# Mutating a Nanobody Against an Immunity Protein 30 Domain-Containing Protein

The target was an immunity protein 30 domain-containing protein, or possibly one domain of it.

Target sequence: MDSQLVDPYELQLRKALDKVLPDAYESLKTLDQMPIEIGMKVLGVLVNYACESQNITVITLARDAIKKIPLKWLTQYYPEVVNRSIDWADEWQYIRLLEVTREVAPELLKVFIDRGLFSENDEIHETAEYFRSKQS

Starting nanobody, numbered sequentially rather than by an antibody scheme: QVQLQESGGGLVQPGGSLRLSCAASGSISSRTYVGWYRQAPGKQREPVAISFSPDIILYAEPVKGRFTISRDNAQNKVYLQMNSLKPEDTAVYYCWLFFYGEPIQSWGQGTQVTVSS

Backbone model:
């Protein structure tokens, strides 16, 4: 009976995506067929949710949604979208960025770790060093 | 695969300057991160300067204001201008390219920079 109810956090995510592209949540597997600027805005919404500081349920839903995007398109545009969508000086967004990158675009992880090594924010620099030490 | 060759290293006195060059065997584009890393004896290889885009160029704190990364995509070259050199800049310097749409990265073989009186 309750299996037909939409998760409130999934509904929140769907509504945010709909503002950019109607039914975007259902179209993620074919995002590479959309105009590039629309696809990048959709990914930007997902990245913002995937990098939230506290709400693990919406974070997880956003990261799972990113995984539906065709990998070649994702890898191609993820760096530019992330650069515009997060605050690289905010230690919580940076930590979350490294987590989601490890999960959905691991070949970019080293570059984003190295970017944090340039930060004057001690927490970001320490986070980057920690992630760097865990790479083989 | 793109091959990288550094040049321009050598021995220089403190306060001196060097310009490192990196020749790439393949095309460098607007979708290529370019950078320089260095490895001092007994230390980990560390990033020195990375250009993520024309507007996002980051430098390690010890080299800010002294080093400048640049590139010439038409000639497939990357440069590092090093001014006001200090003994602590002594290291092997590596050119690095990352073609993030592939993704593929490439490393040079390294060029020695020694700053000593």
């Amino acid at each position: 009976m309750d299996s037909q109810l939409v998760d409130p956090y999934e509904l929140q995510l769907r509504k945010a995506l709909d503002k950019v592209l109607p039914d975007a949540y259902e179209s993620l597997k074919t995002l590479d067929q959309m105009p590039i600027e629309i696809g990048m805005k959709v990914l930007g919404v997902l990245v913002n949710y995937a990098c939230e500081s506290q709400n693990i349920t919406v974070i997880t839903l956003a990261r799972d949604a990113i995984k539906k995007i065709p990998l070649k398109w994702l890898t191609q545009y993820y760096p530019e979208v992330v650069n515009r969508s997060i605050d690289w000086a905010d230690e919580w967004q940076y930590i979350r960025l490294l987590e989601v990158t490890r999960e959905v675009a691991p070949e970019l992880l080293k570059v984003f770790i190295d970017r944090g090594l340039f930060s004057e924010n001690d927490e970001i620099h320490e986070t980057a060093e920690y992630f760097r030490s865990k790479q083989s | 695969q793109v091959q990288l060759q550094e040049s321009g290293g050598g021995l220089v006195q403190p306060g001196g300057s060097l310009r490192l060059s990196c020749a790439a065997s393949g095309s460098i584009s607007s979708r290529t991160y370019v950078g320089w890393y260095r490895q001092a004896p007994g230390k980990q290889r560390e990033p020195v300067a990375i250009s993520f885009s024309p507007d996002i160029i980051l430098y390690a704190e010890p080299v800010k204001g002294r080093f400048t990364i640049s590139r010439d995509n038409a000639q497939n070259k990357v440069y590092l201008q090093m001014n006001s050199l200090k003994p602590e800049d002594t290291a092997v310097y590596y050119c690095w390219l990352f073609f993030y749409g592939e993704p593929i990265q490439s490393w040079g073989q390294g060029t020695q920079v020694t700053v000593s009186s």

Every structure and change in binding described here was predicted by computer, and none was measured.

Mutant 1. The mutation L58R put arginine in place of a leucine in the nanobody's CDR2 loop that rested against the target's R115 and F118. The mutant was predicted to bind more weakly, so the starting nanobody remained the working design. No reliable bound structure emerged, leaving the new contacts unknown. A likely explanation is that arginine disturbed a nonpolar contact and brought a positive charge close to that of R115.

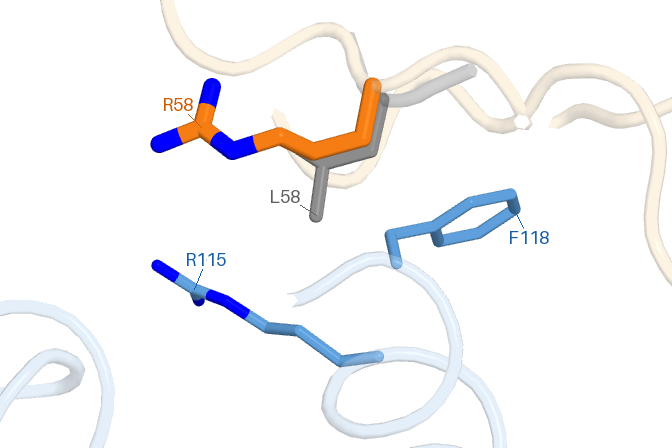
L58R beside target R115 and F118, with the old side chain in gray, the new one in orange and the target's residues in blue. These views use one predicted model apiece and draw its polar contacts as dashes; the text counts only contacts that most of the models share.

Mutant 2. I56Y replaced a CDR2 isoleucine that only grazed the target's N83 and R115. This mutation was predicted to diminish binding and was dropped. The mutant could not be placed on the target with confidence. Tyrosine may have been too bulky here, since a residue that makes little contact does not necessarily have room to grow.

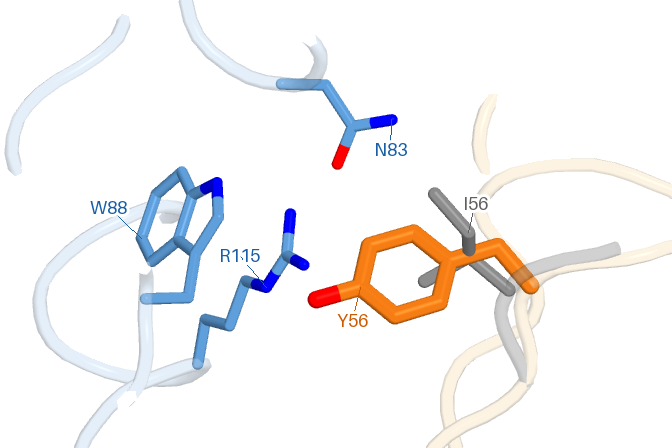
I56Y, laid onto the earlier design's pose, with target N83, W88 and R115.

Mutant 3. Y59F removed the hydroxyl from a CDR2 tyrosine that lay just within reach of the target's F118. Predicted to bind more tightly, this mutant became the working design. The phenylalanine touched F118 just as lightly, while the nanobody's F52 lost its contact with target V111. These contacts did not explain the gain.

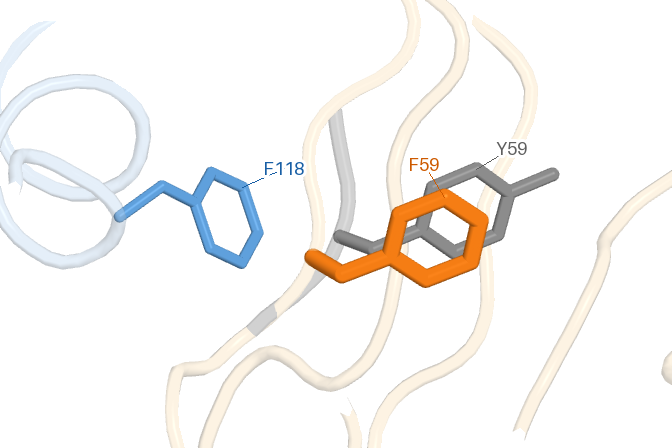
Y59F and the target's F118.

Mutant 4. In CDR3, E102H exchanged a glutamate that brushed the target's T75 for histidine. The mutant was predicted to bind more weakly than the working design, and glutamate stayed. Its bound position was uncertain. The lost negative charge may have mattered, because the target carries a lysine, K72, on the same stretch of helix as T75.

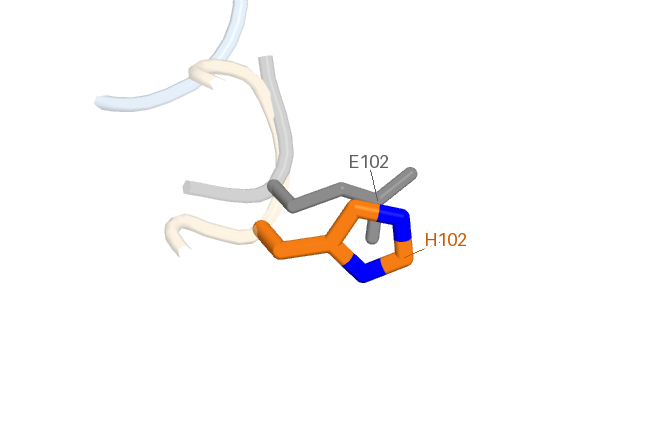
The E102H mutation, with no target residue close enough to be drawn.

Mutant 5. I50T, F52Y and F98Y were made together. In CDR2, I50 lay against the target's F118 and F52 against R115 and F118, while F98 in CDR3 met target L108 and V111. The combination was predicted to diminish binding sharply and was discarded. It gave no dependable structure, and no single mutation could be blamed. Each introduced a hydroxyl into a largely nonpolar contact, so the cost of burying polar groups without hydrogen-bond partners is a plausible cause.

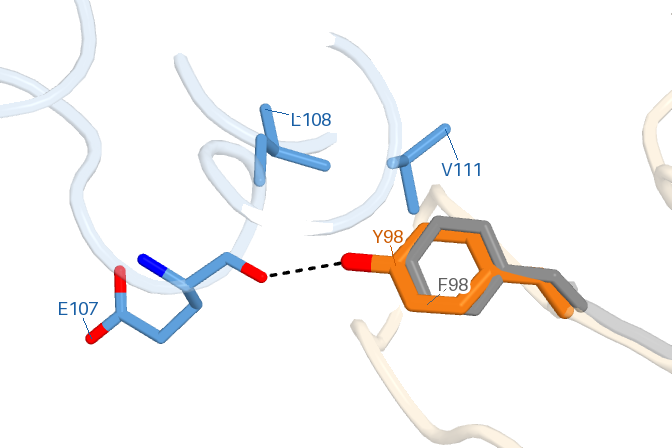
F98Y among target E107, L108 and V111.

Mutant 6. R31F changed a CDR1 arginine that hydrogen-bonded to the backbone of the target's Q76 and formed a salt bridge with its E80. The mutation was predicted to boost binding and was carried forward. The new ring lay against target Q76 and Y77. Exposed polar interactions compete with water and often yield little net benefit, so covering this patch with an aromatic ring may have been worth more than the bonds given up.

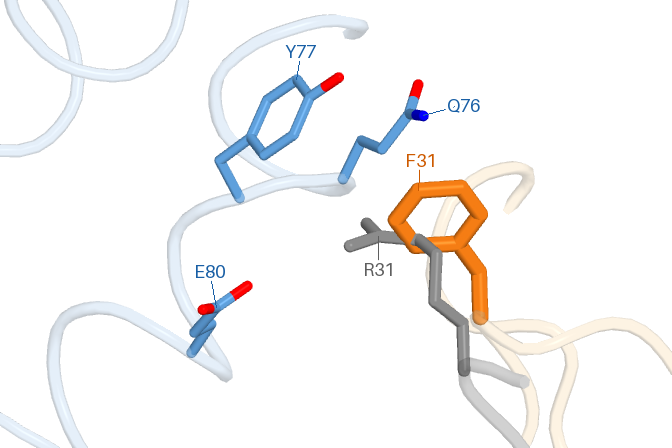
R31F with the target's Q76, Y77 and E80.

Mutant 7. P103L substituted leucine for a CDR3 proline that sat against the target's T75 and E107. This mutant was predicted to bind much more tightly, and it became the working design. Leucine touched the same residues, so a change of partners could not account for so large a gain. Its longer side chain may have filled the space better, or removing proline's backbone constraint may have let the loop settle more comfortably.

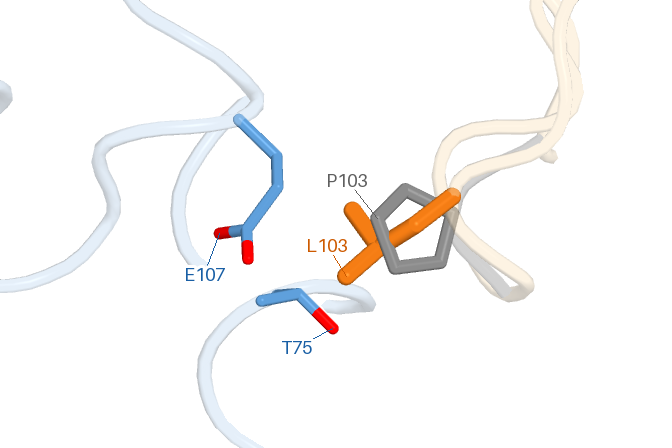
P103L next to target T75 and E107.

Mutant 8. I56L swapped the CDR2 isoleucine, still in faint contact with the target's N83 and R115, for its isomer. Predicted binding was essentially unchanged, and the working design kept isoleucine. Leucine made the same glancing contacts. Taken with mutant 2, this suggested that the position tolerated an aliphatic side chain of similar size more readily than a large aromatic one.

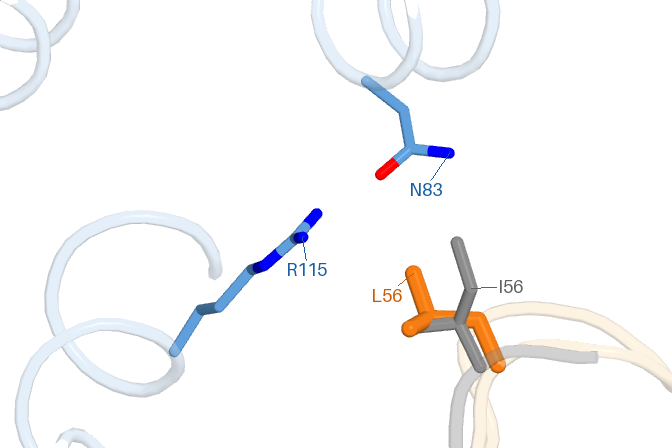
I56L near target N83 and R115.

Mutant 9. F99K placed lysine at a CDR3 position where phenylalanine had no lasting contact with the target. The mutant was predicted to bind far more weakly and was set aside. Lysine found no lasting partner either, but other nanobody residues shifted: the G101 backbone gained a hydrogen bond to target T75, L103 reached target L108, and F31 lost its packing against target Q76. These changes did not readily explain the loss. F99 may have supported the shape of the binding loops from within the nanobody.

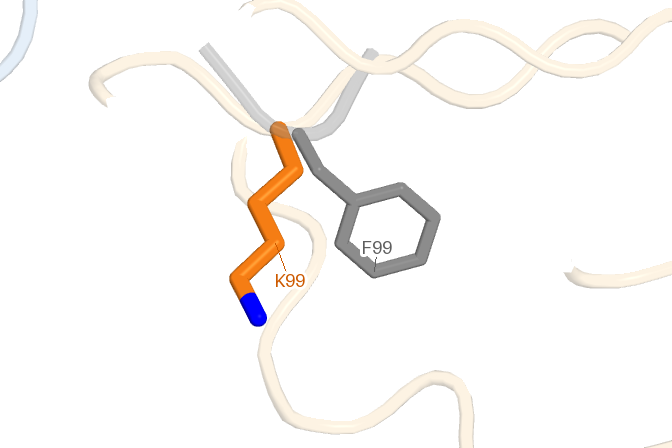
The F99K mutation, with no target residue near enough to appear.

Mutant 10. F98W enlarged the CDR3 ring that pressed against the target's L108 and V111. The mutation was predicted to diminish binding greatly, so phenylalanine was retained. No trustworthy arrangement of the complex was found. Tryptophan probably exceeded the space available against this helix. A snug fit would also be consistent with mutant 5, although F98Y was not tested alone.

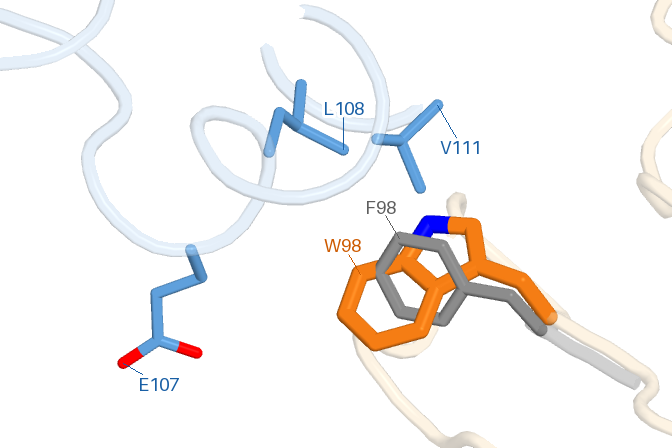
F98W with target E107, L108 and V111.

Mutant 11. Y100R replaced the CDR3 tyrosine that lay on the target's P79. The resulting nanobody was predicted to bind much more weakly and was not kept. R100 still touched P79, formed a hydrogen bond through its backbone to target T75, and bonded to the backbone of target Q76. Elsewhere, the nanobody's Y33 reached P79 and its F52 lost contact with target F118. The added hydrogen bonds apparently could not make up for an aromatic ring, whose flat face is well suited to packing against proline.

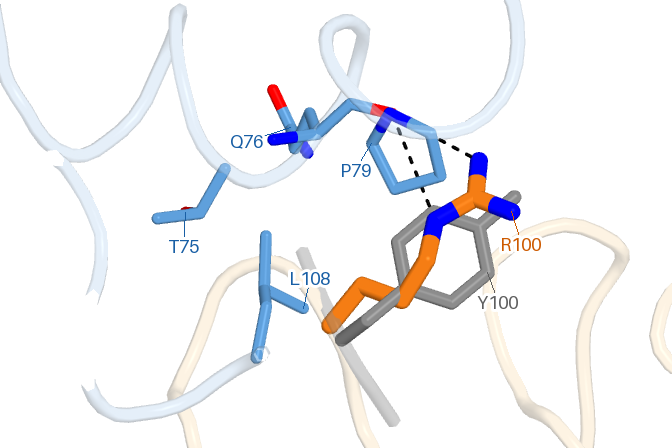
Y100R with the target's T75, Q76, P79 and L108.

Mutant 12. Y100I exchanged the same tyrosine, with its contact to target P79, for a branched nonpolar residue. This too was predicted to diminish binding severely, and tyrosine stayed. I100 met target Q76 and P79. The nanobody's I56 and L103 gained contacts with target N83 and L108, respectively, while its F52 again parted from target F118. Since neither arginine nor isoleucine could stand in, the position probably depended on tyrosine's shape, and hydrophobicity alone seemed insufficient.

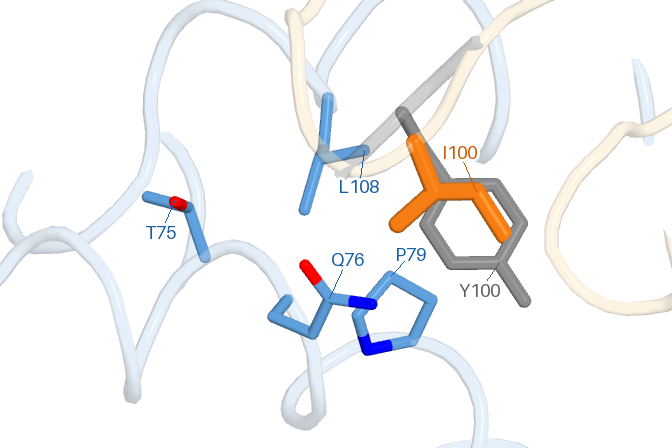
Y100I with the target's T75, Q76, P79 and L108.

Mutant 13. F31L, F59M and Y100H were combined. Beforehand, F31 rested on the target's Q76 and Y77, F59 skimmed its F118, and Y100 lay on its P79. The triple mutant was predicted to bind far more weakly and was abandoned. Its contacts could not be assigned reliably. Losing Y100 was a reasonable suspect in view of mutants 11 and 12, but the effects of the three mutations could not be separated.

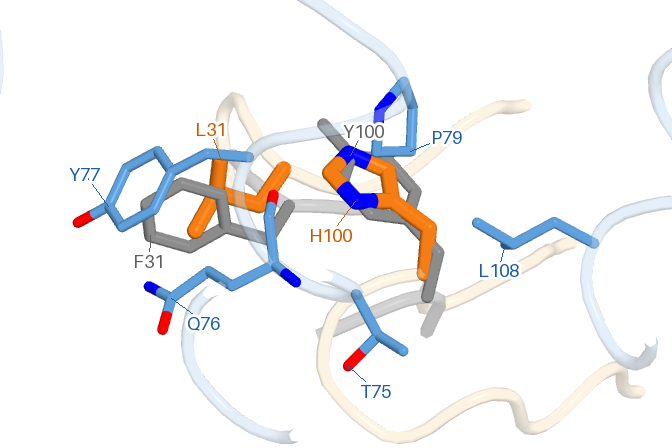
Y100H and F31L with target T75, Q76, Y77, P79 and L108.

Mutant 14. I56L and I57L in CDR2 were joined with Q105E in CDR3. I56 grazed the target's N83 and R115, whereas I57 and Q105 had no persistent target contact. Together the mutations were predicted to boost binding, and all three entered the working design. The leucines behaved much as the isoleucines had, but E105 formed a salt bridge with target K110. That charge pair was the most evident explanation, especially as I56L alone had been neutral, though a contribution from I57L or from the combination could not be excluded.

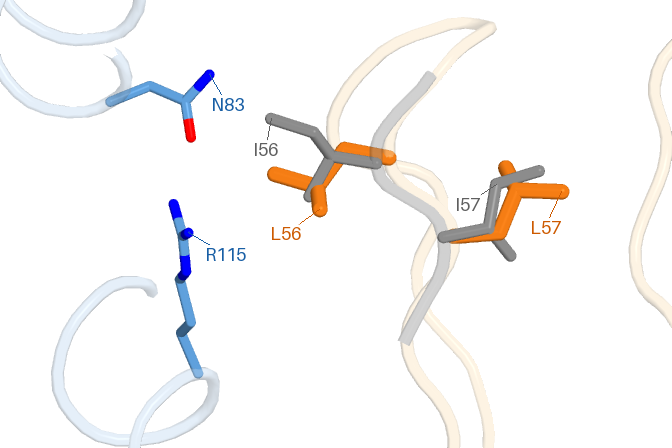
I56L and I57L with target N83 and R115.

Mutant 15. G101Y added a large side chain at a CDR3 glycine that lightly touched the target's K72, T75 and Q76. The mutant was predicted to bind much more weakly, and glycine was kept. Tyrosine packed against target Q76, and the nanobody's E105 gained packing against target K110. However, its F31 lost target Y77 and its F52 lost target F118. Accommodating the ring may have pulled these aromatic contacts apart, or the loop may have needed a backbone conformation that glycine adopts most easily.

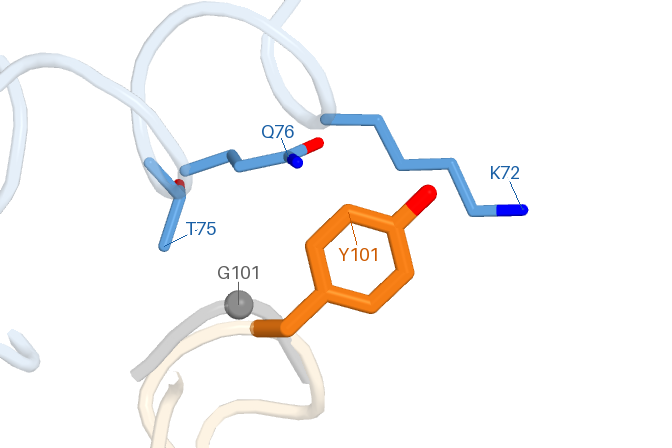
G101Y beside target K72, T75 and Q76.

Mutant 16. F59Y restored the original tyrosine where phenylalanine made marginal contact with the target's F118. Binding was predicted to stay about the same, and F59 remained in the working design. Tyrosine touched F118 just as faintly. The advantage of phenylalanine in mutant 3 may therefore have depended on the rest of the sequence, and it offered no general rule against a hydroxyl here.

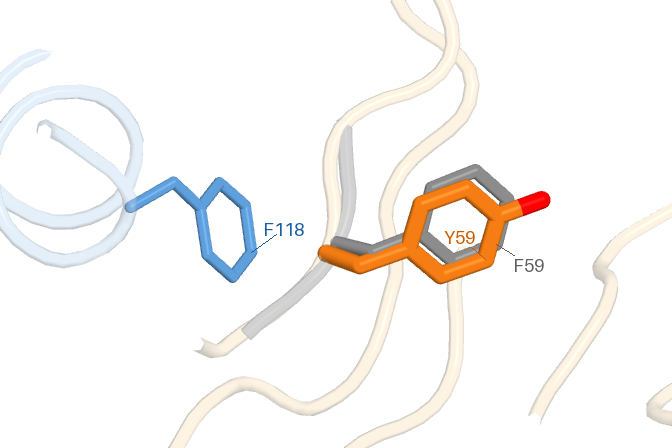
F59Y and the target's F118.

Mutant 17. P54E introduced glutamate at a CDR2 proline that had no regular partner on the target. The mutation made no appreciable difference to predicted binding and was not adopted. Glutamate also stayed clear of the target, which suggested that this position lay outside the interface, where an added charge had nothing to pair with.

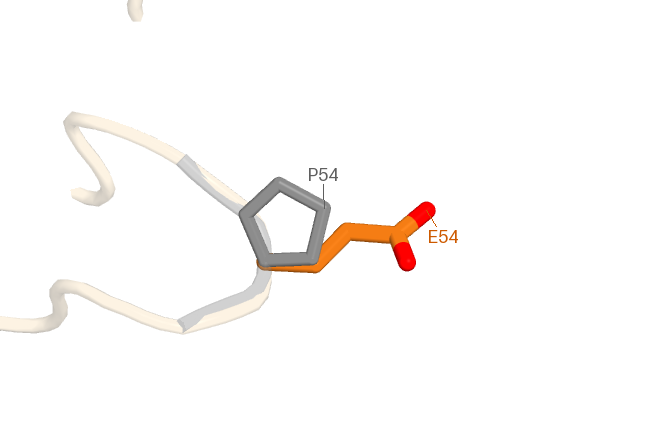
The P54E mutation, with no target residue close enough to be shown.

Mutant 18. Y33A cut a CDR1 tyrosine that rested on the target's V111 back to alanine. The mutant was predicted to bind more tightly and became the working design. Alanine itself made no lasting target contact, but the nanobody's Y100 now reached target L108 and V111, and its W96 reached target K110. Framework residue P47 lost contact with target D114. Removing the bulky ring probably allowed the CDR3 aromatic residues to settle more closely against the helix.

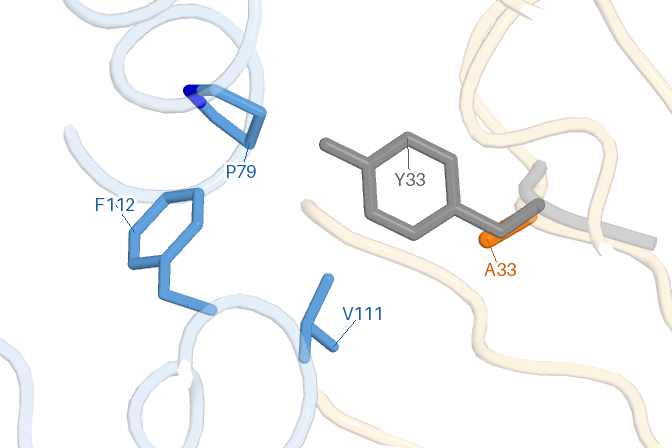
Y33A with target P79, V111 and F112.

Mutant 18 was the best design overall. It carried R31F, Y33A, I56L, I57L, Y59F, P103L and Q105E, its interface was modelled with confidence, and it was predicted to bind far more tightly than the starting nanobody.

Final sequence: QVQLQESGGGLVQPGGSLRLSCAASGSISSFTAVGWYRQAPGKQREPVAISFSPDLLLFAEPVKGRFTISRDNAQNKVYLQMNSLKPEDTAVYYCWLFFYGELIESWGQGTQVTVSS

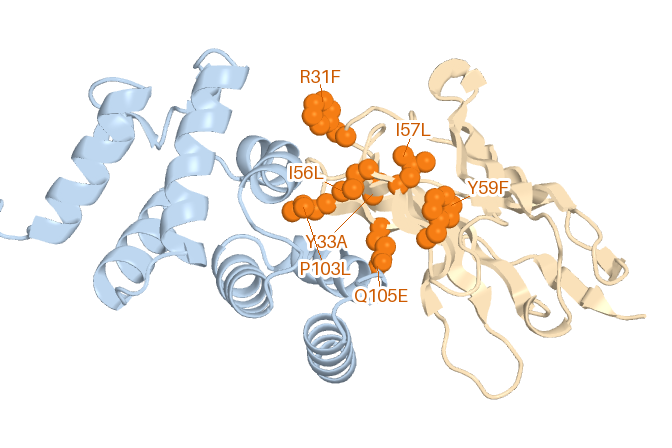
The whole final complex, with the target in pale blue, the nanobody in pale orange and the side chains that differ from the start as orange spheres.

For this target, the predictions favored a binder that laid closely fitting aromatic and aliphatic side chains across its helices. In CDR3 this meant phenylalanine at 98 against target L108 and V111, tyrosine at 100 against P79, L108 and V111, and leucine at 103 against T75, E107 and L108. Of the mutations kept, P103L gave the largest predicted gain. The nanobody's W96 extended this surface onto target K110 and V111. In CDR1, the predictions favored phenylalanine at 31, against target Q76 and Y77, and a small residue at 33, apparently to leave room for CDR3.

A second patch, around target R115 and F118, was covered by the nanobody's nonpolar P47, I50, F52, L56, L58 and A60. Around these patches, the favored design matched charges, pairing its E102 with target K72, its E105 with target K110 and its K64 with target E120. The framework added hydrogen bonds from Y37 to target D114, and from Q44 and the R45 backbone to target R132, although these framework positions were never varied.

The predictions argued against a positive charge at nanobody position 58, tyrosine at 56 or 101, a larger ring at 98, and replacing the glutamate at 102 with histidine. They also disfavored adding hydroxyls at 50, 52 and 98 together, and giving up the aromatic residue at 99 or 100, even though F99 had no lasting contact with the target. Several mutants gained contacts yet were predicted to bind much more weakly, so preserving the fit of the loops appeared to matter more than adding interactions.